The target is Thioredoxin-1 from Inbricusvirus inbricus: MTREEFDNAVAVGPKLMVRFTASWCGPCKVYGPVFDEVLDKHPEVNTLVIDADSNKELCASLGVRGLPTTMRFENGALYSTKVGSLTAGQLETILAG

The starting binder is an antibody Fv: VH: EVQLQQSGAELVKPGASVKLSCTASGFTITEKFMHWVKQRPEKGLEWIGRIVALSGKTKYDPKFQDKATITADTSSNTAYLQLSSLTSEDTAVYYCAGSEGRAMKYWGQGTTLTVSS VL: DIQMTQSPASLSASVGETVTITCRASGNINVYLAWYQQKQGKSPQLLVYNAFLLADGVPSRFSGSGSGTQYSLKINSLQPEDFGSYYCQHSYSTPWTFGGGTKLEIK

Modelled complex:
Amino acid sequence: MTREEFDNAVAVGPKLMVRFTASWCGPCKVYGPVFDEVLDKHPEVNTLVIDADSNKELCASLGVRGLPTTMRFENGALYSTKVGSLTAGQLETILAG
Amino acid sequence: EVQLQQSGAELVKPGASVKLSCTASGFTITEKFMHWVKQRPEKGLEWIGRIVALSGKTKYDPKFQDKATITADTSSNTAYLQLSSLTSEDTAVYYCAGSEGRAMKYWGQGTTLTVSS
Amino acid sequence: DIQMTQSPASLSASVGETVTITCRASGNINVYLAWYQQKQGKSPQLLVYNAFLLADGVPSRFSGSGSGTQYSLKINSLQPEDFGSYYCQHSYSTPWTFGGGTKLEIK
């Protein structure tokens, strides 16, 4: 995914949640389904899953340094970044903020 | 390399039950939602349901809620589809799939089920 | 439940032509639309997700578009390997229903 493609995806709706992951990332393996299950309850919020190994340039341009990373975009602009695994409750808090 | 290997073809009689399997390699099934999809000859794809293997929670299309049971065994890295009270309408190819986000990215090779008297 | 109406059901085209397949959802699906290709005797393969994002390894002659309830898959300059069946699917809510499919055949 190019930075241009990512920026286009960010622009589609008012709210986007992105998670950055990798197959070697132990905590990502548990976090992924938690994230997906929470976001399944919020269909008005767009989601993306980005594999950091396949998207090294994109991750560099976004300042992604640790995994897992969760970003919320609001109206095309980065609203918050959280590094590390998040609980379902923490994800709900991010979505409400 | 990610792979979903499904169990072999089944020939069964009406009224019986069958349990189809889908074993993952290259990932652990607790990492993804695991889905089952039905395809009858000359028919389209029908989503049956999915399991969140990490929690054991399932969702089904109402059309399959009394027909299908989806389970997972994390120790064998395998998802299962059990179909009960088989009729000729259950004759189909059944696919398992693993999703990332909201798209089914990884697909098994399919299992042919034939229900015949 | 959200129903997907896919058209056309079948389509004949020549190599080099451009074709468009459409899906209409019975309710807003917020770009939660995927396109799959299925060649005869094979499993479906993901082509497009989030209505417009190409899956890894998918040629740029494929493009997805749409929003709300109306979505399209466009295939520019058809190649011999593009013939087969195409399905849309929404994932906005369970059930994740498929469109009826489009069989793309060589003219």

Antibody residues carry H: or L: for the heavy or light chain, and residues without a prefix belong to the target. Numbering runs sequentially along each chain.

The site follows a helix, a loop and a strand. The heavy chain covers the helix, including its acidic patch of Asp36, Glu37 and Asp40, where H:Lys57 pairs with Glu37 and H:Arg50 with Asp40. The light chain covers the loop around Pro43 and the strand beginning at Asn46, often hydrogen bonding to backbone, and also reaches Met1, Ala9 and Val12. None of these binders has been made or assayed, so all structures and binding effects are predictions.

The first design makes L:N30T in CDR-L1, and the predicted effect is negative. L:Asn30 hydrogen bonds to Asn46 and to the backbone of Pro43 and Glu44, whereas threonine only grazes Pro43 and Asn46. Its short, branched side chain probably cannot match the reach of the amide. The starting Fv remains the working design.

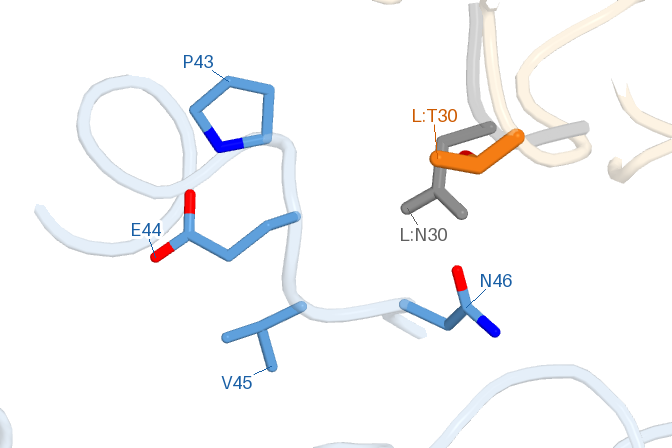
L:N30T beside Pro43, Glu44 and Asn46, with the old side chain in gray, the new one in orange and target residues in blue. Only one of the repeated predictions is pictured each time, with dashes for its possible hydrogen bonds; some don't hold up in repeat predictions, and the text doesn't count them.

L:Y49N, a framework substitution, leaves predicted affinity about the same. The tyrosine only brushes Met1 and Leu48, so little is given up when asparagine makes no lasting contact. Elsewhere, H:Glu100 meets Val49 and L:Phe52 leaves Asn8. The substitution is not kept.

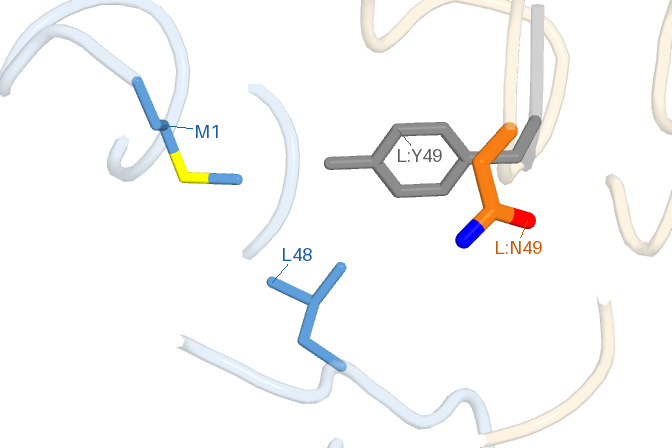
L:Y49N with Met1 and Leu48.

With H:R102N in CDR-H3, the Fv is expected to be a much weaker binder. Arginine hydrogen bonds to the backbone of Leu39 and Asp40, near the end of the helix, where exposed carbonyls generally suit a positive donor. Asparagine seems too short to get there and merely skims Thr47. The bond from L:Asn30 to Asn46 also goes.

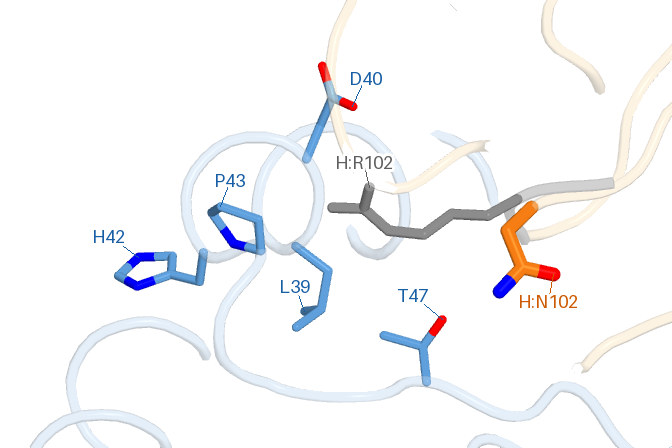
H:R102N among Leu39, Asp40, Pro43 and Thr47.

Pairing H:R102E with L:F52Y in CDR-L2 is predicted to impair binding severely. This complex cannot be placed reliably, so its contacts are unknown. Replacing a positive donor with a carboxylate near Asp40 is a plausible cause, but this design cannot separate the two substitutions.

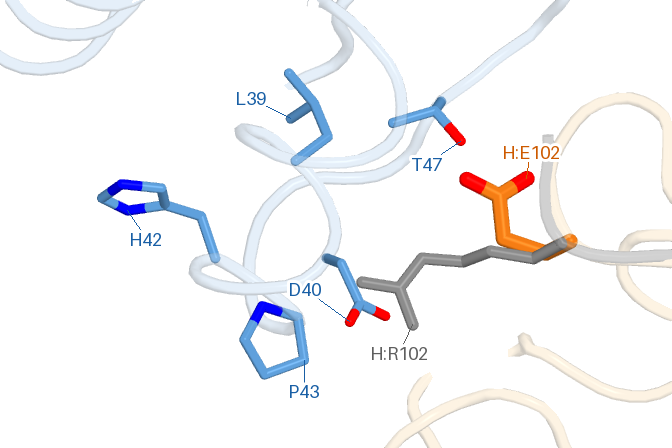
H:R102E laid onto the earlier design's pose, near Leu39, Asp40 and Pro43.

Predicted affinity is lower with L:N30H. Histidine loses the hydrogen bonds to Pro43, Glu44 and Asn46 and keeps just a glancing contact with Asn46. Like threonine, it can donate and accept hydrogen bonds, which suggests that polarity is not enough here and that the size and geometry of asparagine matter.

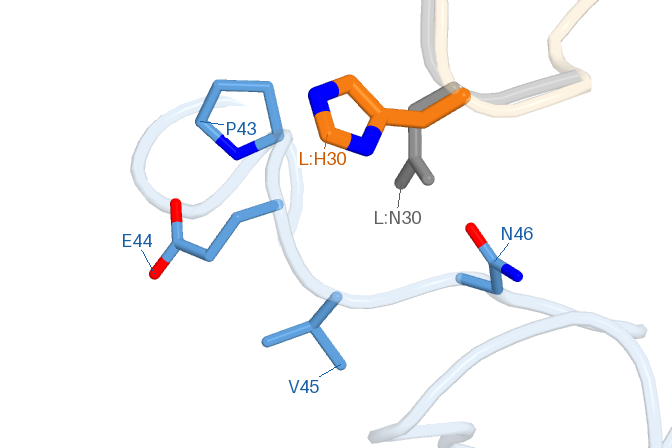
L:N30H alongside Pro43, Glu44, Val45 and Asn46.

For H:R102H, the predicted effect is strongly negative. The bonds to the Leu39 and Asp40 backbone vanish again, leaving a faint contact with Thr47. L:Tyr32 also loses its bond to the Asn46 backbone, while H:Glu100 picks up Val49. A shorter, mostly neutral ring apparently cannot stand in for arginine.

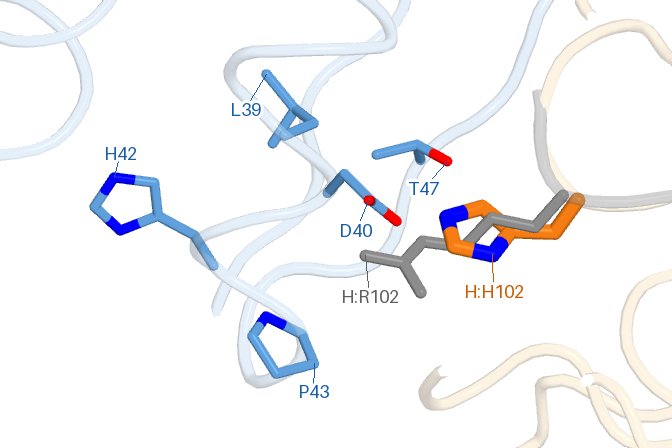
H:R102H with Leu39, Asp40 and Thr47.

The next design combines L:V31P in CDR-L1 with L:F52G and is expected to be a weaker binder. Proline lies against Asn46 where valine lay against Val12, and glycine gives up the ring's packing on Asn8, Ala9 and Val12. Neighbouring L:Asn30 loses its hydrogen bonds too. A loop distorted by proline, the missing ring, or both could be responsible.

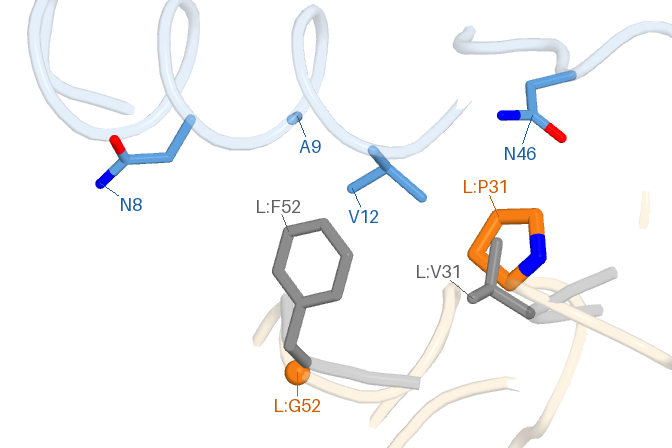
L:V31P and L:F52G with Asn8, Ala9, Val12 and Asn46.

H:T58I, in CDR-H2, is predicted to improve binding. Neither threonine nor isoleucine makes sustained contact with the target, but H:Val52 now packs against Glu37 and H:Ser55 hydrogen bonds to it. The effect therefore looks indirect, perhaps a shift in how the loop sits against the helix. This becomes the working design.

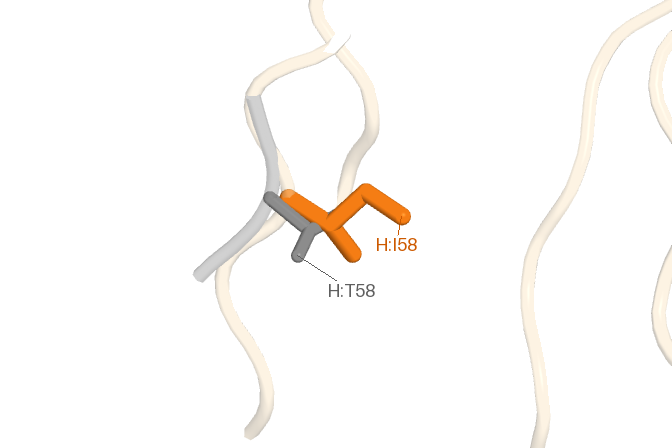
H:T58I, with no target residue near enough to be drawn.

On that background, L:F52Y alone lowers predicted affinity. Tyrosine still rests on Ala9 and Val12, but the contact phenylalanine makes with Asn8 is gone. The added hydroxyl may nudge the ring out of place or be costly to bury against this largely nonpolar patch. Phenylalanine stays.

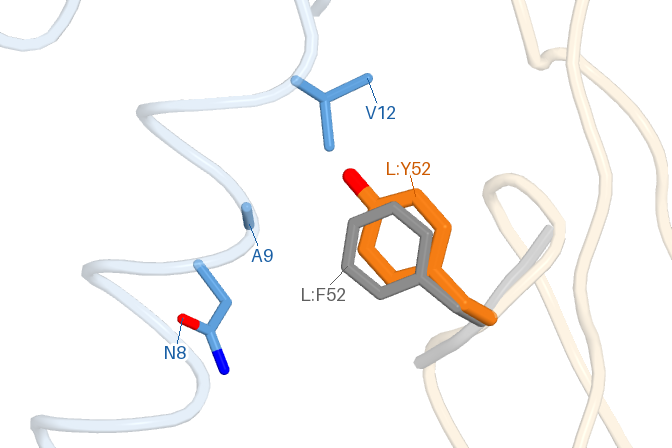
L:F52Y next to Asn8, Ala9 and Val12.

H:G101D, in CDR-H3, has a large negative predicted effect. Glycine bonds to Asp36 through its backbone. Aspartate trades that for packing on Val49 and a bond to its backbone, while H:Phe33 comes off Pro33. A likely problem is the negative charge brought close to Asp36, which could cost more than the new contacts return.

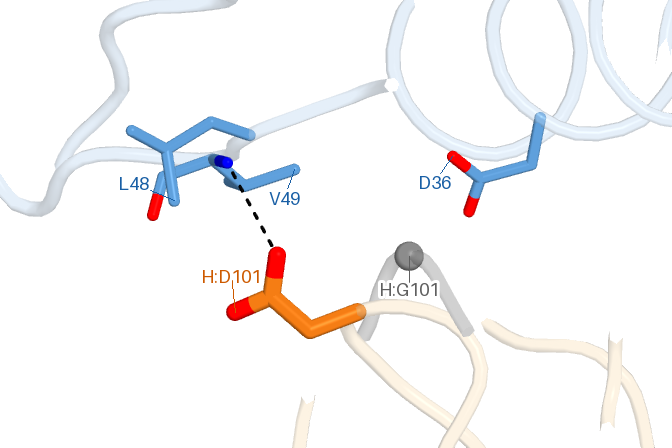
H:G101D with Asp36, Leu48 and Val49.

Predicted affinity is higher with H:K57S in CDR-H2. Although the lysine forms a salt bridge with Glu37 in the starting Fv, it hardly reaches that residue in the working design. Serine makes a hydrogen bond to Glu37, and a short, well-placed hydroxyl is plausibly worth more than a flexible, poorly engaged charge. H:K57S is carried forward.

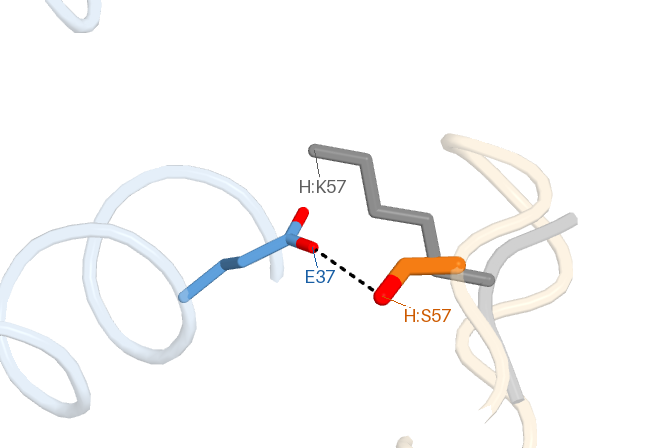
H:K57S beside Glu37.

H:T28E, in CDR-H1, is predicted to be roughly neutral for binding. Neither side chain holds a contact with the target, so the extra charge probably sits too far out to matter. The working design keeps threonine.

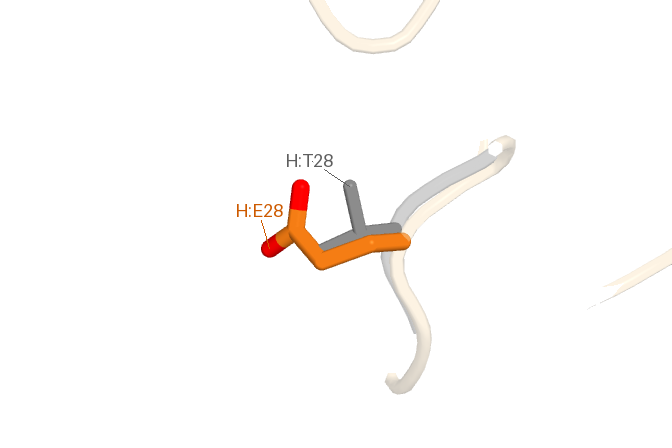
H:T28E, with no target residue within drawing distance.

L:Y32W, in CDR-L1, is expected to give a stronger binder. Tyrosine lies on Pro43 and Asn46 and bonds to the backbone of Val45, Asn46 and Thr47. Tryptophan bonds to the Pro43 backbone instead and extends the packing to Thr47. Around it, H:Arg102 settles against Asp40 and Pro43, and L:Val31 moves from Val12 to Asn46. The broader ring and closer fit seem to outweigh the lost hydrogen bonds, and tryptophan joins the working design.

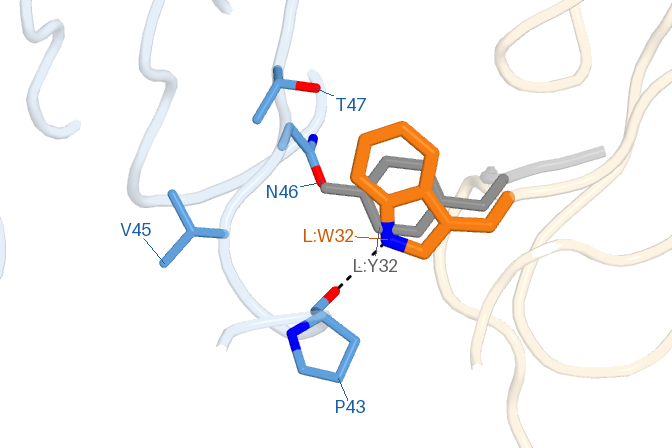
L:Y32W against Pro43, Val45, Asn46 and Thr47.

Making H:G101N and H:R102H together is predicted to impair binding. H:Asn101 exchanges glycine's bond to Asp36 for packing on Val49 and a bond to its backbone. H:His102 bonds to and rests on Thr47, but arginine's hold on Leu39, Asp40 and Pro43 is lost, including what is now a salt bridge with Asp40. Given the earlier H:R102H design, losing arginine is the likelier cause. Neither substitution is retained from this design.

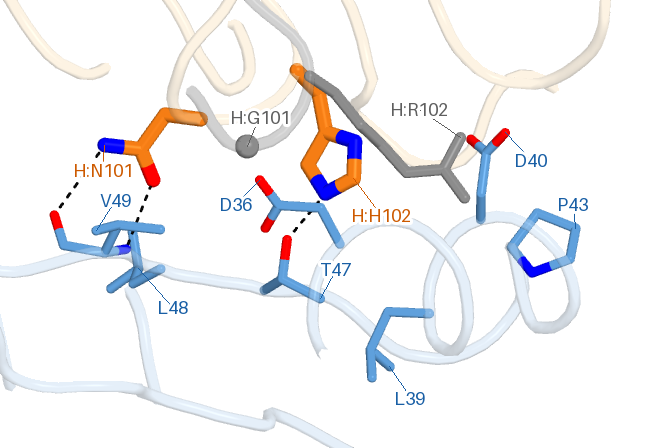
H:G101N and H:R102H with Asp36, Asp40, Thr47 and Val49.

The predicted effect of H:V52Y, in CDR-H2, is negative. Tyrosine keeps valine's contact with Glu37 and adds Pro33, but H:Phe33 loses Pro33, H:Leu54 loses Val30, and H:Ser57 no longer bonds to Glu37. The large ring appears to make room for itself at its neighbours' expense.

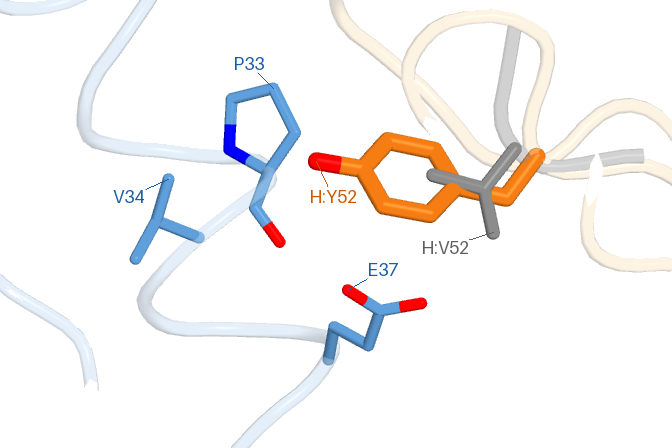
H:V52Y near Pro33, Val34 and Glu37.

Combining H:G101N with L:V31I raises predicted affinity. In place of glycine's bond to Asp36, asparagine hydrogen bonds to the backbone of Thr47, Leu48 and Val49 and to the Thr47 side chain, and packs against Leu48 and Val49. An amide suits an exposed strand because it can both donate to and accept from backbone. L:Ile31 touches Asn46 just as valine does, and H:Phe33 loses Pro33. The contacts point to asparagine, here with H:Arg102 intact, but neither substitution is tested alone. Both enter the working design.

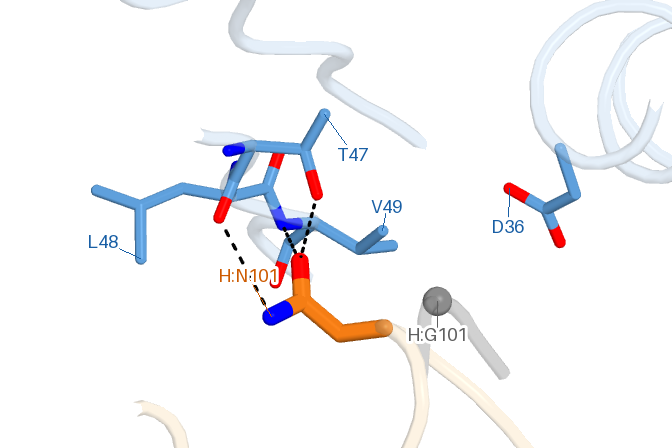
H:G101N with Asp36, Thr47, Leu48 and Val49.

A design carrying H:L54I in CDR-H2 and H:N101Y is expected to be a far weaker binder. Isoleucine keeps leucine's contact with Pro33 but drops Val30. Tyrosine loses asparagine's hydrogen bonds to the strand and only leans on Val49, which H:Glu100 no longer touches. Losing those bonds may be the larger cost, although the two effects cannot be separated. Both substitutions are discarded.

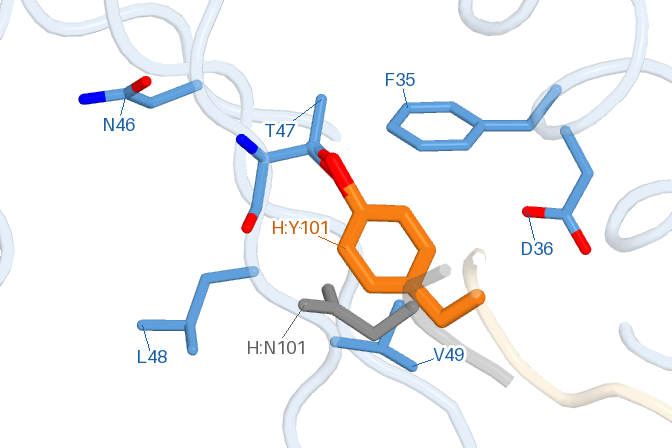
H:N101Y near Asp36, Thr47, Leu48 and Val49.

The best design overall carries H:K57S, H:T58I, H:G101N, L:V31I and L:Y32W: VH: EVQLQQSGAELVKPGASVKLSCTASGFTITEKFMHWVKQRPEKGLEWIGRIVALSGSIKYDPKFQDKATITADTSSNTAYLQLSSLTSEDTAVYYCAGSENRAMKYWGQGTTLTVSS VL: DIQMTQSPASLSASVGETVTITCRASGNINIWLAWYQQKQGKSPQLLVYNAFLLADGVPSRFSGSGSGTQYSLKINSLQPEDFGSYYCQHSYSTPWTFGGGTKLEIK

Its predicted affinity is much higher than that of the starting Fv, and its interface is modelled with confidence.

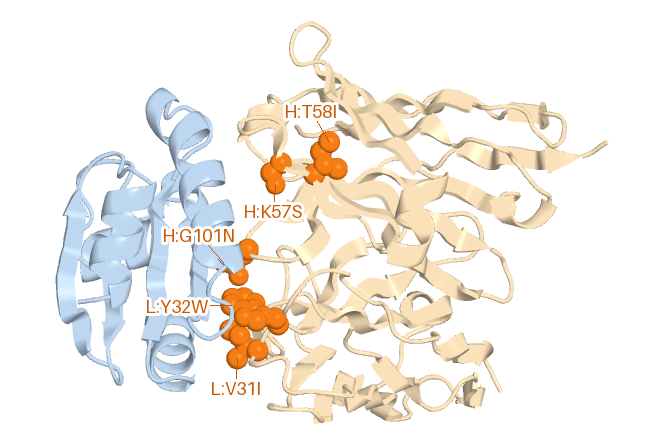
The whole final complex, with the target in pale blue, the binder in pale orange and the side chains that differ from the start as orange spheres.

Taken together, the predictions favor a binder that satisfies this target's exposed backbone and complements its acidic helix. The clearest preference is for arginine at H:102, a long, positive donor that reaches the Leu39 and Asp40 backbone and joins H:Arg50 in pairing with Asp40. At H:101 they favor a small, neutral amide that can bond along Thr47 to Val49, at least in company with L:Ile31. Around Glu37 they favor compact side chains, with valine at H:52, serine hydroxyls at H:55 and H:57, and isoleucine at H:58 apparently helping from outside the interface.

On the light chain, the predictions favor asparagine at L:30 to bond with Pro43 and Asn46, a broad tryptophan ring at L:32 over the same stretch, and phenylalanine at L:52 against Ala9 and Val12. They argue against shortening H:Arg102, placing acidic side chains at H:101 or H:102, crowding H:52 with a large ring, adding a hydroxyl to L:Phe52, and replacing either backbone-binding asparagine with a residue that cannot reproduce its hydrogen bonds.